# Shaping a nanobody against a DnaB-like helicase domain

The target is the DnaB-like helicase N-terminal domain protein from Orientia tsutsugamushi: MEKDLAKIAPSNIQAEQMILGAILINNRALYNINEFLLPEHFYEPLHGKIYKSINLIISKGISATVISLKKYARQ

The starting binder is a 115-residue nanobody: QVQLQESGGGLVQAGGSLRLSCAASGSTVSKYWGTWYRQAPGKQREWVATMQRNGNIYYASSVEGRFTLSRDNAKNTVYLQMNSLKPEDTAVYYCNLVTPNNEYWGQGTQVTVSS

Predicted starting complex, target first:
Amino acid sequence: MEKDLAKIAPSNIQAEQMILGAILINNRALYNINEFLLPEHFYEPLHGKIYKSINLIISKGISATVISLKKYARQ
Amino acid sequence: QVQLQESGGGLVQAGGSLRLSCAASGSTVSKYWGTWYRQAPGKQREWVATMQRNGNIYYASSVEGRFTLSRDNAKNTVYLQMNSLKPEDTAVYYCNLVTPNNEYWGQGTQVTVSS
Repeated sequence: MEKDLAKIAPSNIQAEQMILGAILINNRALYNINEFLLPEHFYEPLHGKIYKSINLIISKGISATVISLKKYARQ
Repeated sequence: QVQLQESGGGLVQAGGSLRLSCAASGSTVSKYWGTWYRQAPGKQREWVATMQRNGNIYYASSVEGRFTLSRDNAKNTVYLQMNSLKPEDTAVYYCNLVTPNNEYWGQGTQVTVSS
């Protein structure tokens, strides 16, 4: 696990985290981002699931935040 | 100026079907996230379904499998096909078109499902 730091995860993980964070800071960003980004495009499957939950929450007219993600991401 | 005209509501028996239409003028529906909401008397407005610009569709769990959202760009119209209707689907249904900078609503169309 941590002992395998020489096999550090690809930079895609960090870029994916930054994209998700940017959307959580400004939900309006999703309107442009989802034109070319699908849940399936994420290298990390968990990030794809989070992205899908963000899309659902915002489509409902609810603000996507860390709190609302925790509530709706279990589903 | 964008205007939305909903139609297709009415009275139907439980188990029946209706198709709601939301016709837009003044802009093209494909530029927007298209959403249907509904509101029953004395209740809060409830989200029903959304189509994002890329064509992805999300449904409320209460209607998934029974309702189908679609878009006809040539007719500049968003449709909500409602099958297997239940009395609890009775509400005024509203069409909503959204971008980051603009939001438009229709006037609503009444759907009444009798048992």

The site is mostly helical and draws on two stretches of the target, roughly Arg28 to Glu35 and Asn55 to Lys60. The nanobody's CDR3 loop lies against the first, its framework Trp47 meets the second, and CDR2 reaches both. Trp33 in CDR1 also spans them, resting against target Leu30, Tyr31, Ile58 and Ser59.

None of these nanobodies has been made or assayed, so every structure and binding effect is a prediction. Numbering runs sequentially along each chain instead of following an antibody scheme, and residues belong to the nanobody unless marked as the target's. Each variant is compared with the parent sequence, the best design up to that point.

## CDR2 and CDR3 across the site

Q: What does Gly34Ala + Arg53Thr + Pro100Arg do to the starting nanobody?

A: Predicted affinity rises, and this variant becomes the parent sequence. In CDR3, Arg100 keeps proline's backbone hydrogen bond to target Arg28 and its packing against target Arg28 and Tyr31. In CDR2, the shorter Thr53 gives up a salt bridge to target Glu35 and a hydrogen bond to the backbone of target Tyr31. Position 34 in CDR1 has no lasting contact before or after.

Meanwhile, Trp33, Gln52 and Asn54 all gain contacts with target Asn34. That closer fit may outweigh the lost salt bridge, but no single mutation can take the credit.

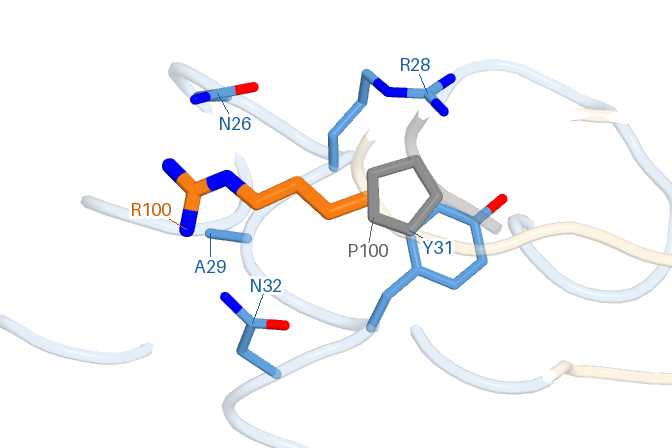
Pro100Arg, with the old side chain in gray, the new one in orange, and target residues including Arg28, Tyr31 and Asn32 in blue. The close-ups each come from a single predicted structure, whose polar contacts are dashed; only those that persist from model to model count as bonds in the text.

Q: How does Thr99Asp, next door in CDR3, fare?

A: Predicted affinity holds about level, so Thr99 stays. Threonine's backbone hydrogen bonds to target Arg28, whereas aspartate only grazes target Arg28 and Tyr31. An acid near an arginine could form a salt bridge, but none appears.

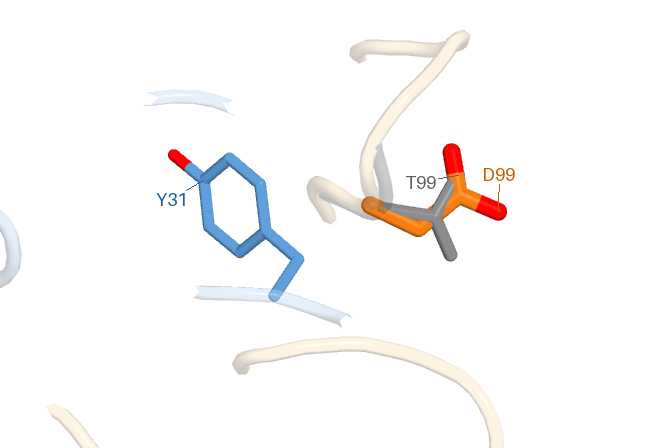
Thr99Asp beside target Tyr31.

Q: What comes of Tyr58Met in CDR2?

A: The mutation raises predicted affinity, and Met58 is carried forward. Both side chains lie against target Asn55 and Leu56. Elsewhere, Arg100 picks up target Ala29, while Gln52 loses its hydrogen bond to target Ser59. Flexible methionine may fit the target's leucine better than a rigid ring does, though the contacts alone do not settle the reason.

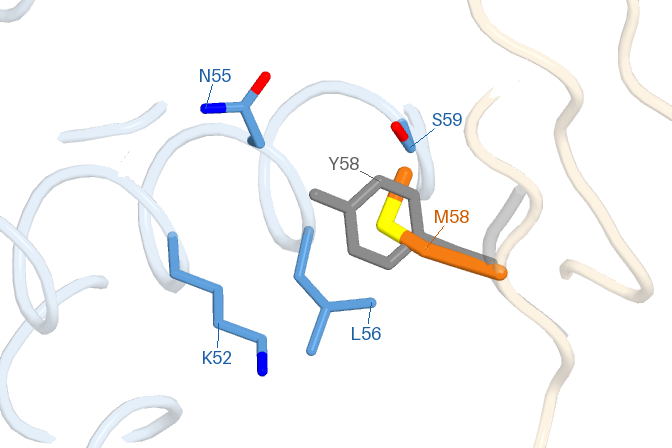
Tyr58Met with target Lys52, Asn55, Leu56 and Ser59.

## CDR3 around target Arg28 and Tyr31

Q: With Met58 in place, what does Thr99Asp do?

A: Again, predicted affinity hardly moves, and the parent sequence stands. This time aspartate preserves the backbone hydrogen bond to target Arg28, and the backbone of Asn102 bonds to that arginine too. An added hydrogen bond need not be a net gain, since its partners must give up bonds to water.

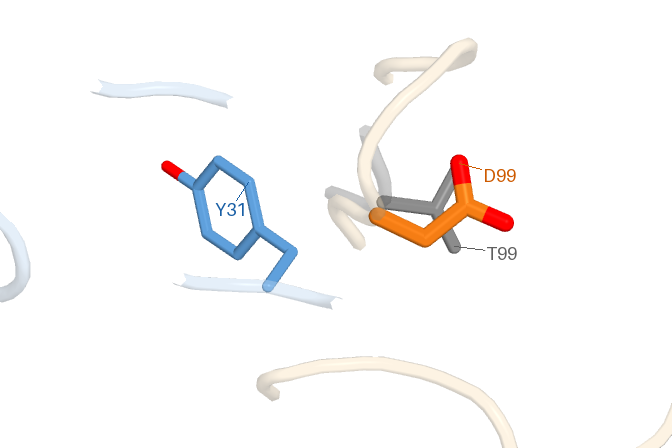
Thr99Asp in the Met58 background, with target Tyr31.

Q: What happens with Arg100Leu?

A: Predicted affinity falls, and Arg100 is retained. Leucine keeps the backbone hydrogen bond to target Arg28 and still rests against target Arg28 and Asn32, but it no longer reaches target Ala29. New contacts from Trp33 to target Asn34 and from Gln52 to target Asn55 do not compensate. Arginine's length and polar tip probably suit this largely polar patch better than a short, greasy branch.

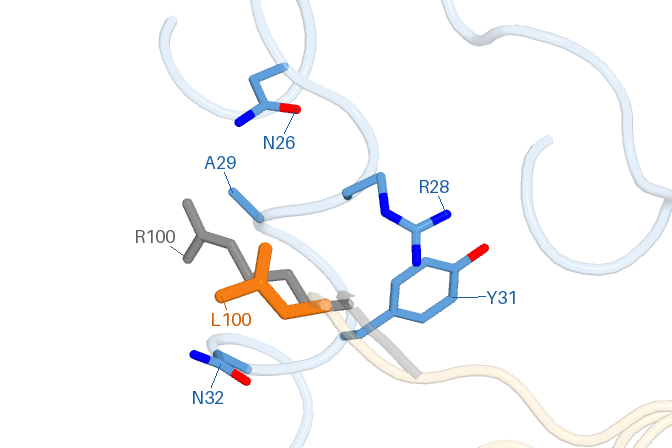
Arg100Leu among target Asn26, Arg28, Ala29, Tyr31 and Asn32.

Q: What is the effect of Met58Asn + Thr99Ile + Arg100Lys?

A: Predicted affinity falls sharply, and the variant is set aside. Ile99 and Lys100 make no sustained contact, so the backbone hydrogen bonds to target Arg28 vanish along with the packing of Arg100. In CDR2, Asn58 touches target Leu56 but no longer target Asn55.

The change spreads: Trp47 leaves target Leu56, Gln52 rearranges its contacts, and Thr53 bonds to the backbone of target Tyr31. Release of this part of CDR3 is a plausible cause, although the mutations cannot be judged separately.

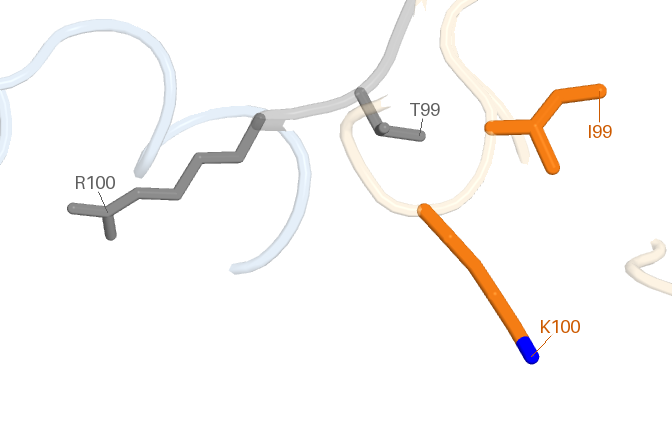
Arg100Lys and Thr99Ile, with the old binder laid onto the new pose and no target residue near enough to draw.

Q: How does the interface respond to Val98Thr in CDR3?

A: Predicted affinity is essentially unchanged, leaving Val98 in place. Threonine has nearly the shape of valine and leans on target Tyr31 in the same way, with no target partner for its hydroxyl. Arg100 slips away from target Ala29 and Asn32 at no evident cost.

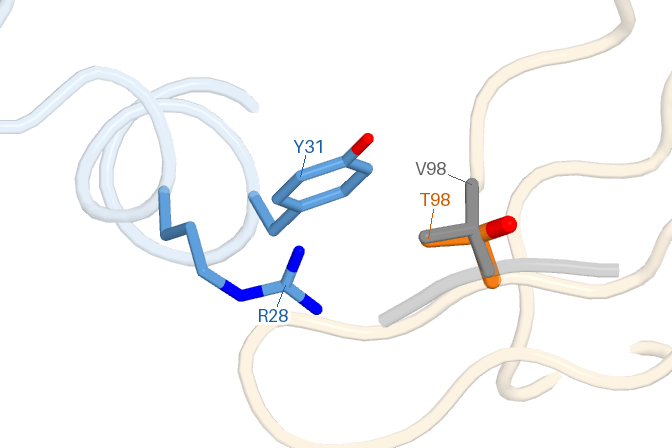
Val98Thr next to target Arg28 and Tyr31.

## Beside target Glu35 and Arg28

Q: What does Thr53Asp do in CDR2?

A: It lowers predicted affinity, so the parent sequence keeps Thr53. Threonine only brushes target Asn34 and Glu35. Aspartate gains a hydrogen bond to that asparagine but brings its negative charge close to the glutamate. Gln52 also loses its hold on target Asn34, and Arg100 leaves target Ala29. Charge repulsion and the disturbance of Gln52 likely cost more than the new bond returns.

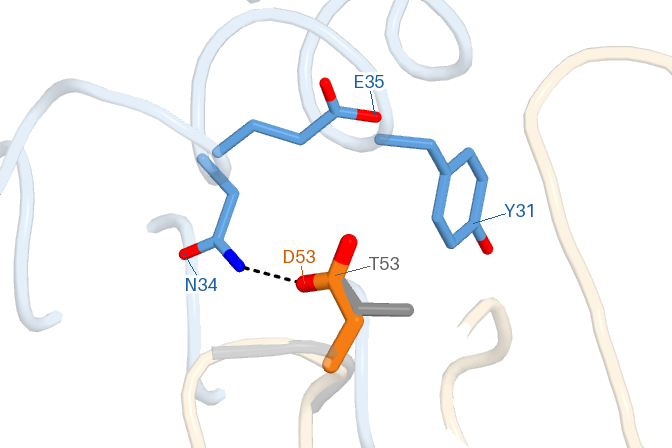
Thr53Asp with target Tyr31, Asn34 and Glu35.

Q: And what about Asn102Asp, farther along CDR3?

A: There is no clear shift in predicted affinity, and the mutation is not kept. Both residues sit at the fringe of target Arg28, and the acid forms no salt bridge. Trp33 gains a hydrogen bond to target Asn34 as Arg100 loses target Ala29. Position 102 seems too peripheral for this charge to matter.

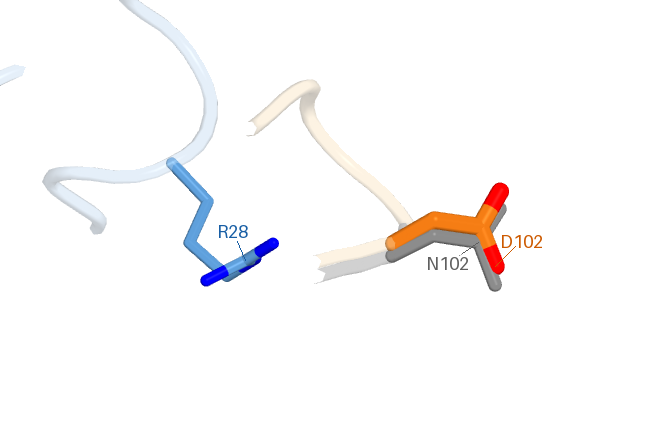
Asn102Asp near target Arg28.

## From target Tyr31 to Ser59

Q: What follows from Val98Pro?

A: A fall in predicted affinity follows, and the parent sequence is unchanged. Proline contacts target Tyr31 as valine does. Trp33 even adds a hydrogen bond to target Asn34, and Gln52 and Met58 both engage target Ser59, so the contacts do not explain the loss. Proline restricts the backbone and removes its amide hydrogen, which may strain CDR3.

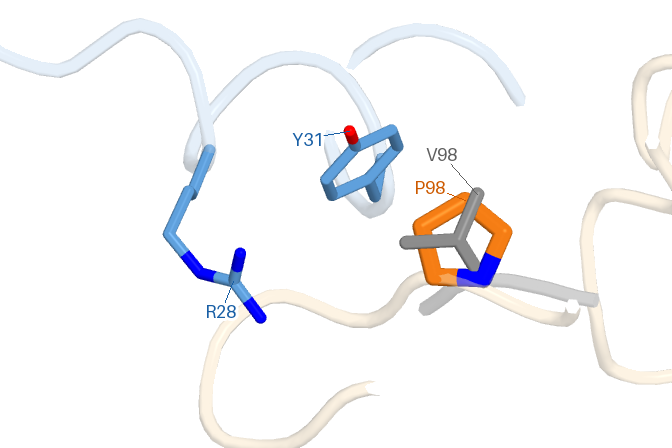
Val98Pro alongside target Arg28 and Tyr31.

Q: How does Val98Asp compare with the parent sequence?

A: Its predicted affinity is lower, and it goes no further. The new contacts look attractive: aspartate keeps valine's packing against target Tyr31, hydrogen bonds to it, and forms a salt bridge with target Arg28. Elsewhere, Gln52 regains target Ser59 and Arg100 loses target Asn32. One possible reason for the fall is that stripping water from a short, charged side chain costs more than these bonds repay.

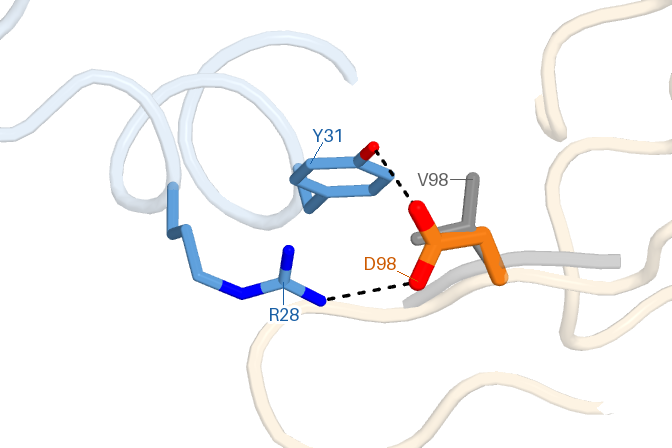
Val98Asp with target Arg28 and Tyr31.

Q: What does Thr50Ile + Met58Leu + Asn101Asp produce?

A: Predicted affinity drops steeply, and none of these mutations is kept. The variant cannot be placed reliably on the target, so its contacts are unknown. In the parent sequence, Thr50 in CDR2 sits against target Ser59 and hydrogen bonds to its backbone, Met58 covers target Asn55 and Leu56, and Asn101 in CDR3 skims target Arg28. Isoleucine lacks threonine's hydroxyl, which makes position 50 a reasonable suspect, but the other mutations may contribute.

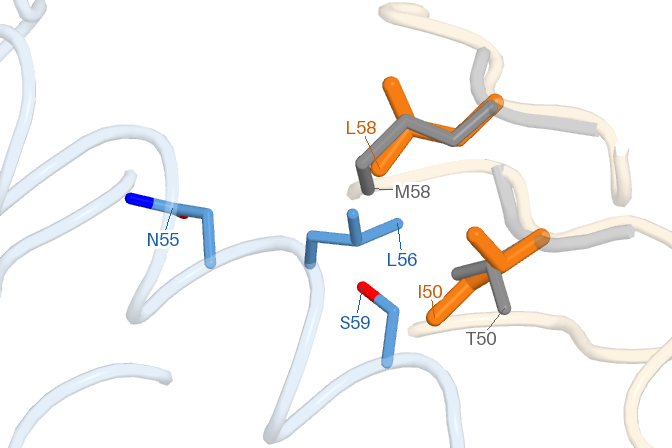
Met58Leu and Thr50Ile, laid onto the earlier design's pose, with target Asn55, Leu56 and Ser59.

Q: What does Val98Arg do?

A: Predicted affinity rises, and Arg98 joins the parent sequence. Arginine keeps the packing against target Tyr31, hydrogen bonds to it, and reaches across to bond with the backbone of target Ile58 and Ser59. Its long stem appears to do valine's job while its tip donates hydrogen bonds beyond the reach of shorter residues.

Framework Tyr37 now bonds to the backbone of target Lys60, Gln52 to target Ser59, and Thr53 to target Glu35. In exchange, Thr99 loses its backbone bond to target Arg28, Gln52 its packing against target Asn34, and Arg100 its contact with target Ala29.

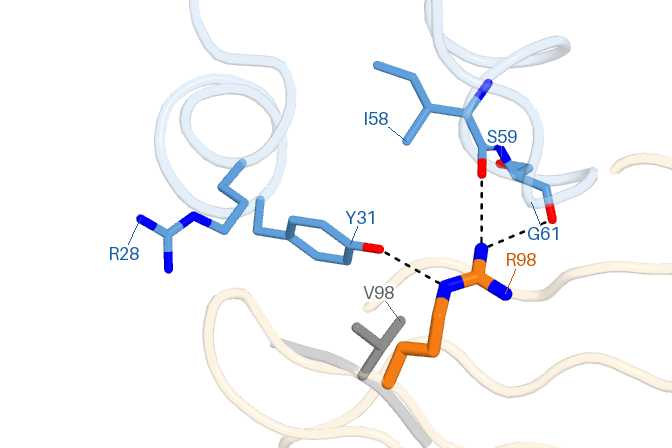
Val98Arg among target Arg28, Tyr31, Ile58, Ser59 and Gly61.

Q: What is the result of Arg98Leu?

A: Predicted affinity falls a long way, so Arg98 remains. Leucine still lies against target Tyr31, but its side chain cannot hydrogen bond to that residue or to the backbone of target Ile58 and Ser59. The bonds from Tyr37 to target Lys60, Thr53 to target Glu35 and Arg100 to target Arg28 also disappear, though Gln52 gains some packing. This suggests that arginine's polar tip helps seat the wider interface.

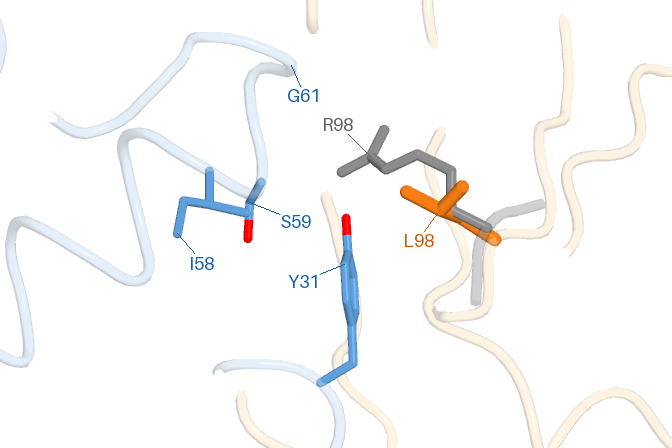
Arg98Leu with target Tyr31, Ile58, Ser59 and Gly61.

Q: How does Thr99Gly fare next to Arg98?

A: Predicted affinity stays about where it is, and Thr99 is kept. Threonine and glycine both make only glancing contact with target Tyr31, while Gln52 recovers its packing against target Asn34. As with the aspartate variants, the side chain at 99 appears to contribute little.

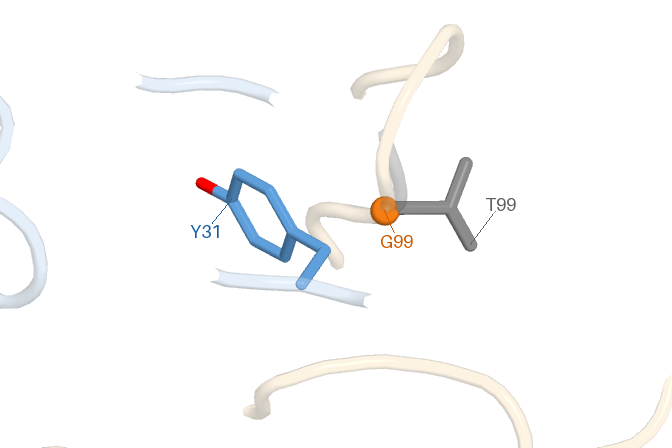
Thr99Gly beside target Tyr31.

Q: What happens with Gln52Ser + Met58Tyr + Arg98Tyr?

A: The fall in predicted affinity is large, and the parent sequence stands. No trustworthy binding arrangement emerges, so only the old contacts offer clues. Serine may be too short to replace the hydrogen bonds from Gln52 to target Asn34, Asn55 and Ser59. Tyr58 undoes a favorable mutation, and Tyr98 is unlikely to reproduce arginine's bonds to the target backbone. Their individual shares are unknown.

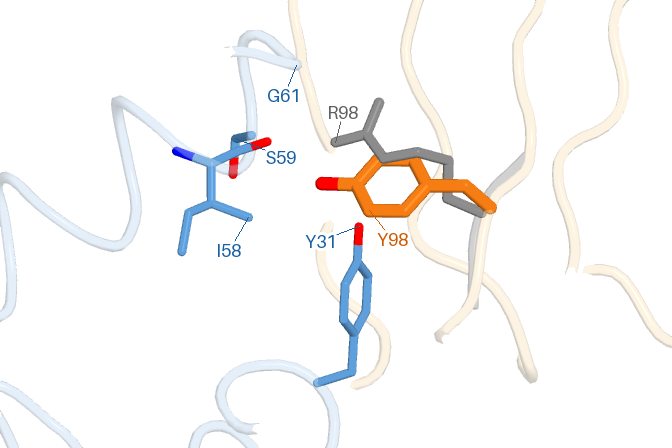
Arg98Tyr, laid onto the earlier design's pose, with target Tyr31, Ile58, Ser59 and Gly61.

## The whole interface

The best design carries Gly34Ala + Arg53Thr + Tyr58Met + Val98Arg + Pro100Arg. Its predicted affinity is far above that of the starting nanobody, and its interface is modelled with confidence.

Its sequence is: QVQLQESGGGLVQAGGSLRLSCAASGSTVSKYWATWYRQAPGKQREWVATMQTNGNIMYASSVEGRFTLSRDNAKNTVYLQMNSLKPEDTAVYYCNLRTRNNEYWGQGTQVTVSS

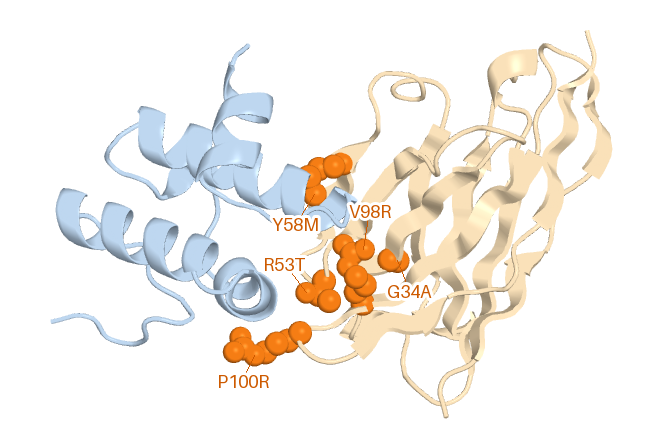
The final complex, with the target in pale blue, the binder in pale orange, and side chains that differ from the start as orange spheres.

The predictions favor a binder that holds both stretches of the site with aromatic packing surrounded by hydrogen bonds. Trp33 spans target Tyr31 and Ile58, Trp47 covers target Leu56 and Lys60, and Tyr37, Thr50, Gln52 and Asn54 supply polar contacts. None of these is mutated alone, so their importance is inferred mainly from the modelled structure.

The clearest preferences are for long, flexible side chains: arginine at 98 to link target Tyr31 with the backbone of target Ile58 and Ser59, methionine at 58 against target Asn55 and Leu56, and arginine at 100 along target Arg28. Small, neutral threonine suits position 53 beside target Glu35, while positions 99 and 102 tolerate the single mutations tried.

The predictions argue against aspartate at 53, against proline, aspartate or leucine at 98, and against leucine at 100. They also suggest caution with combined mutations that disturb the hydrogen bonds around target Ser59 or pull CDR3 away from target Arg28.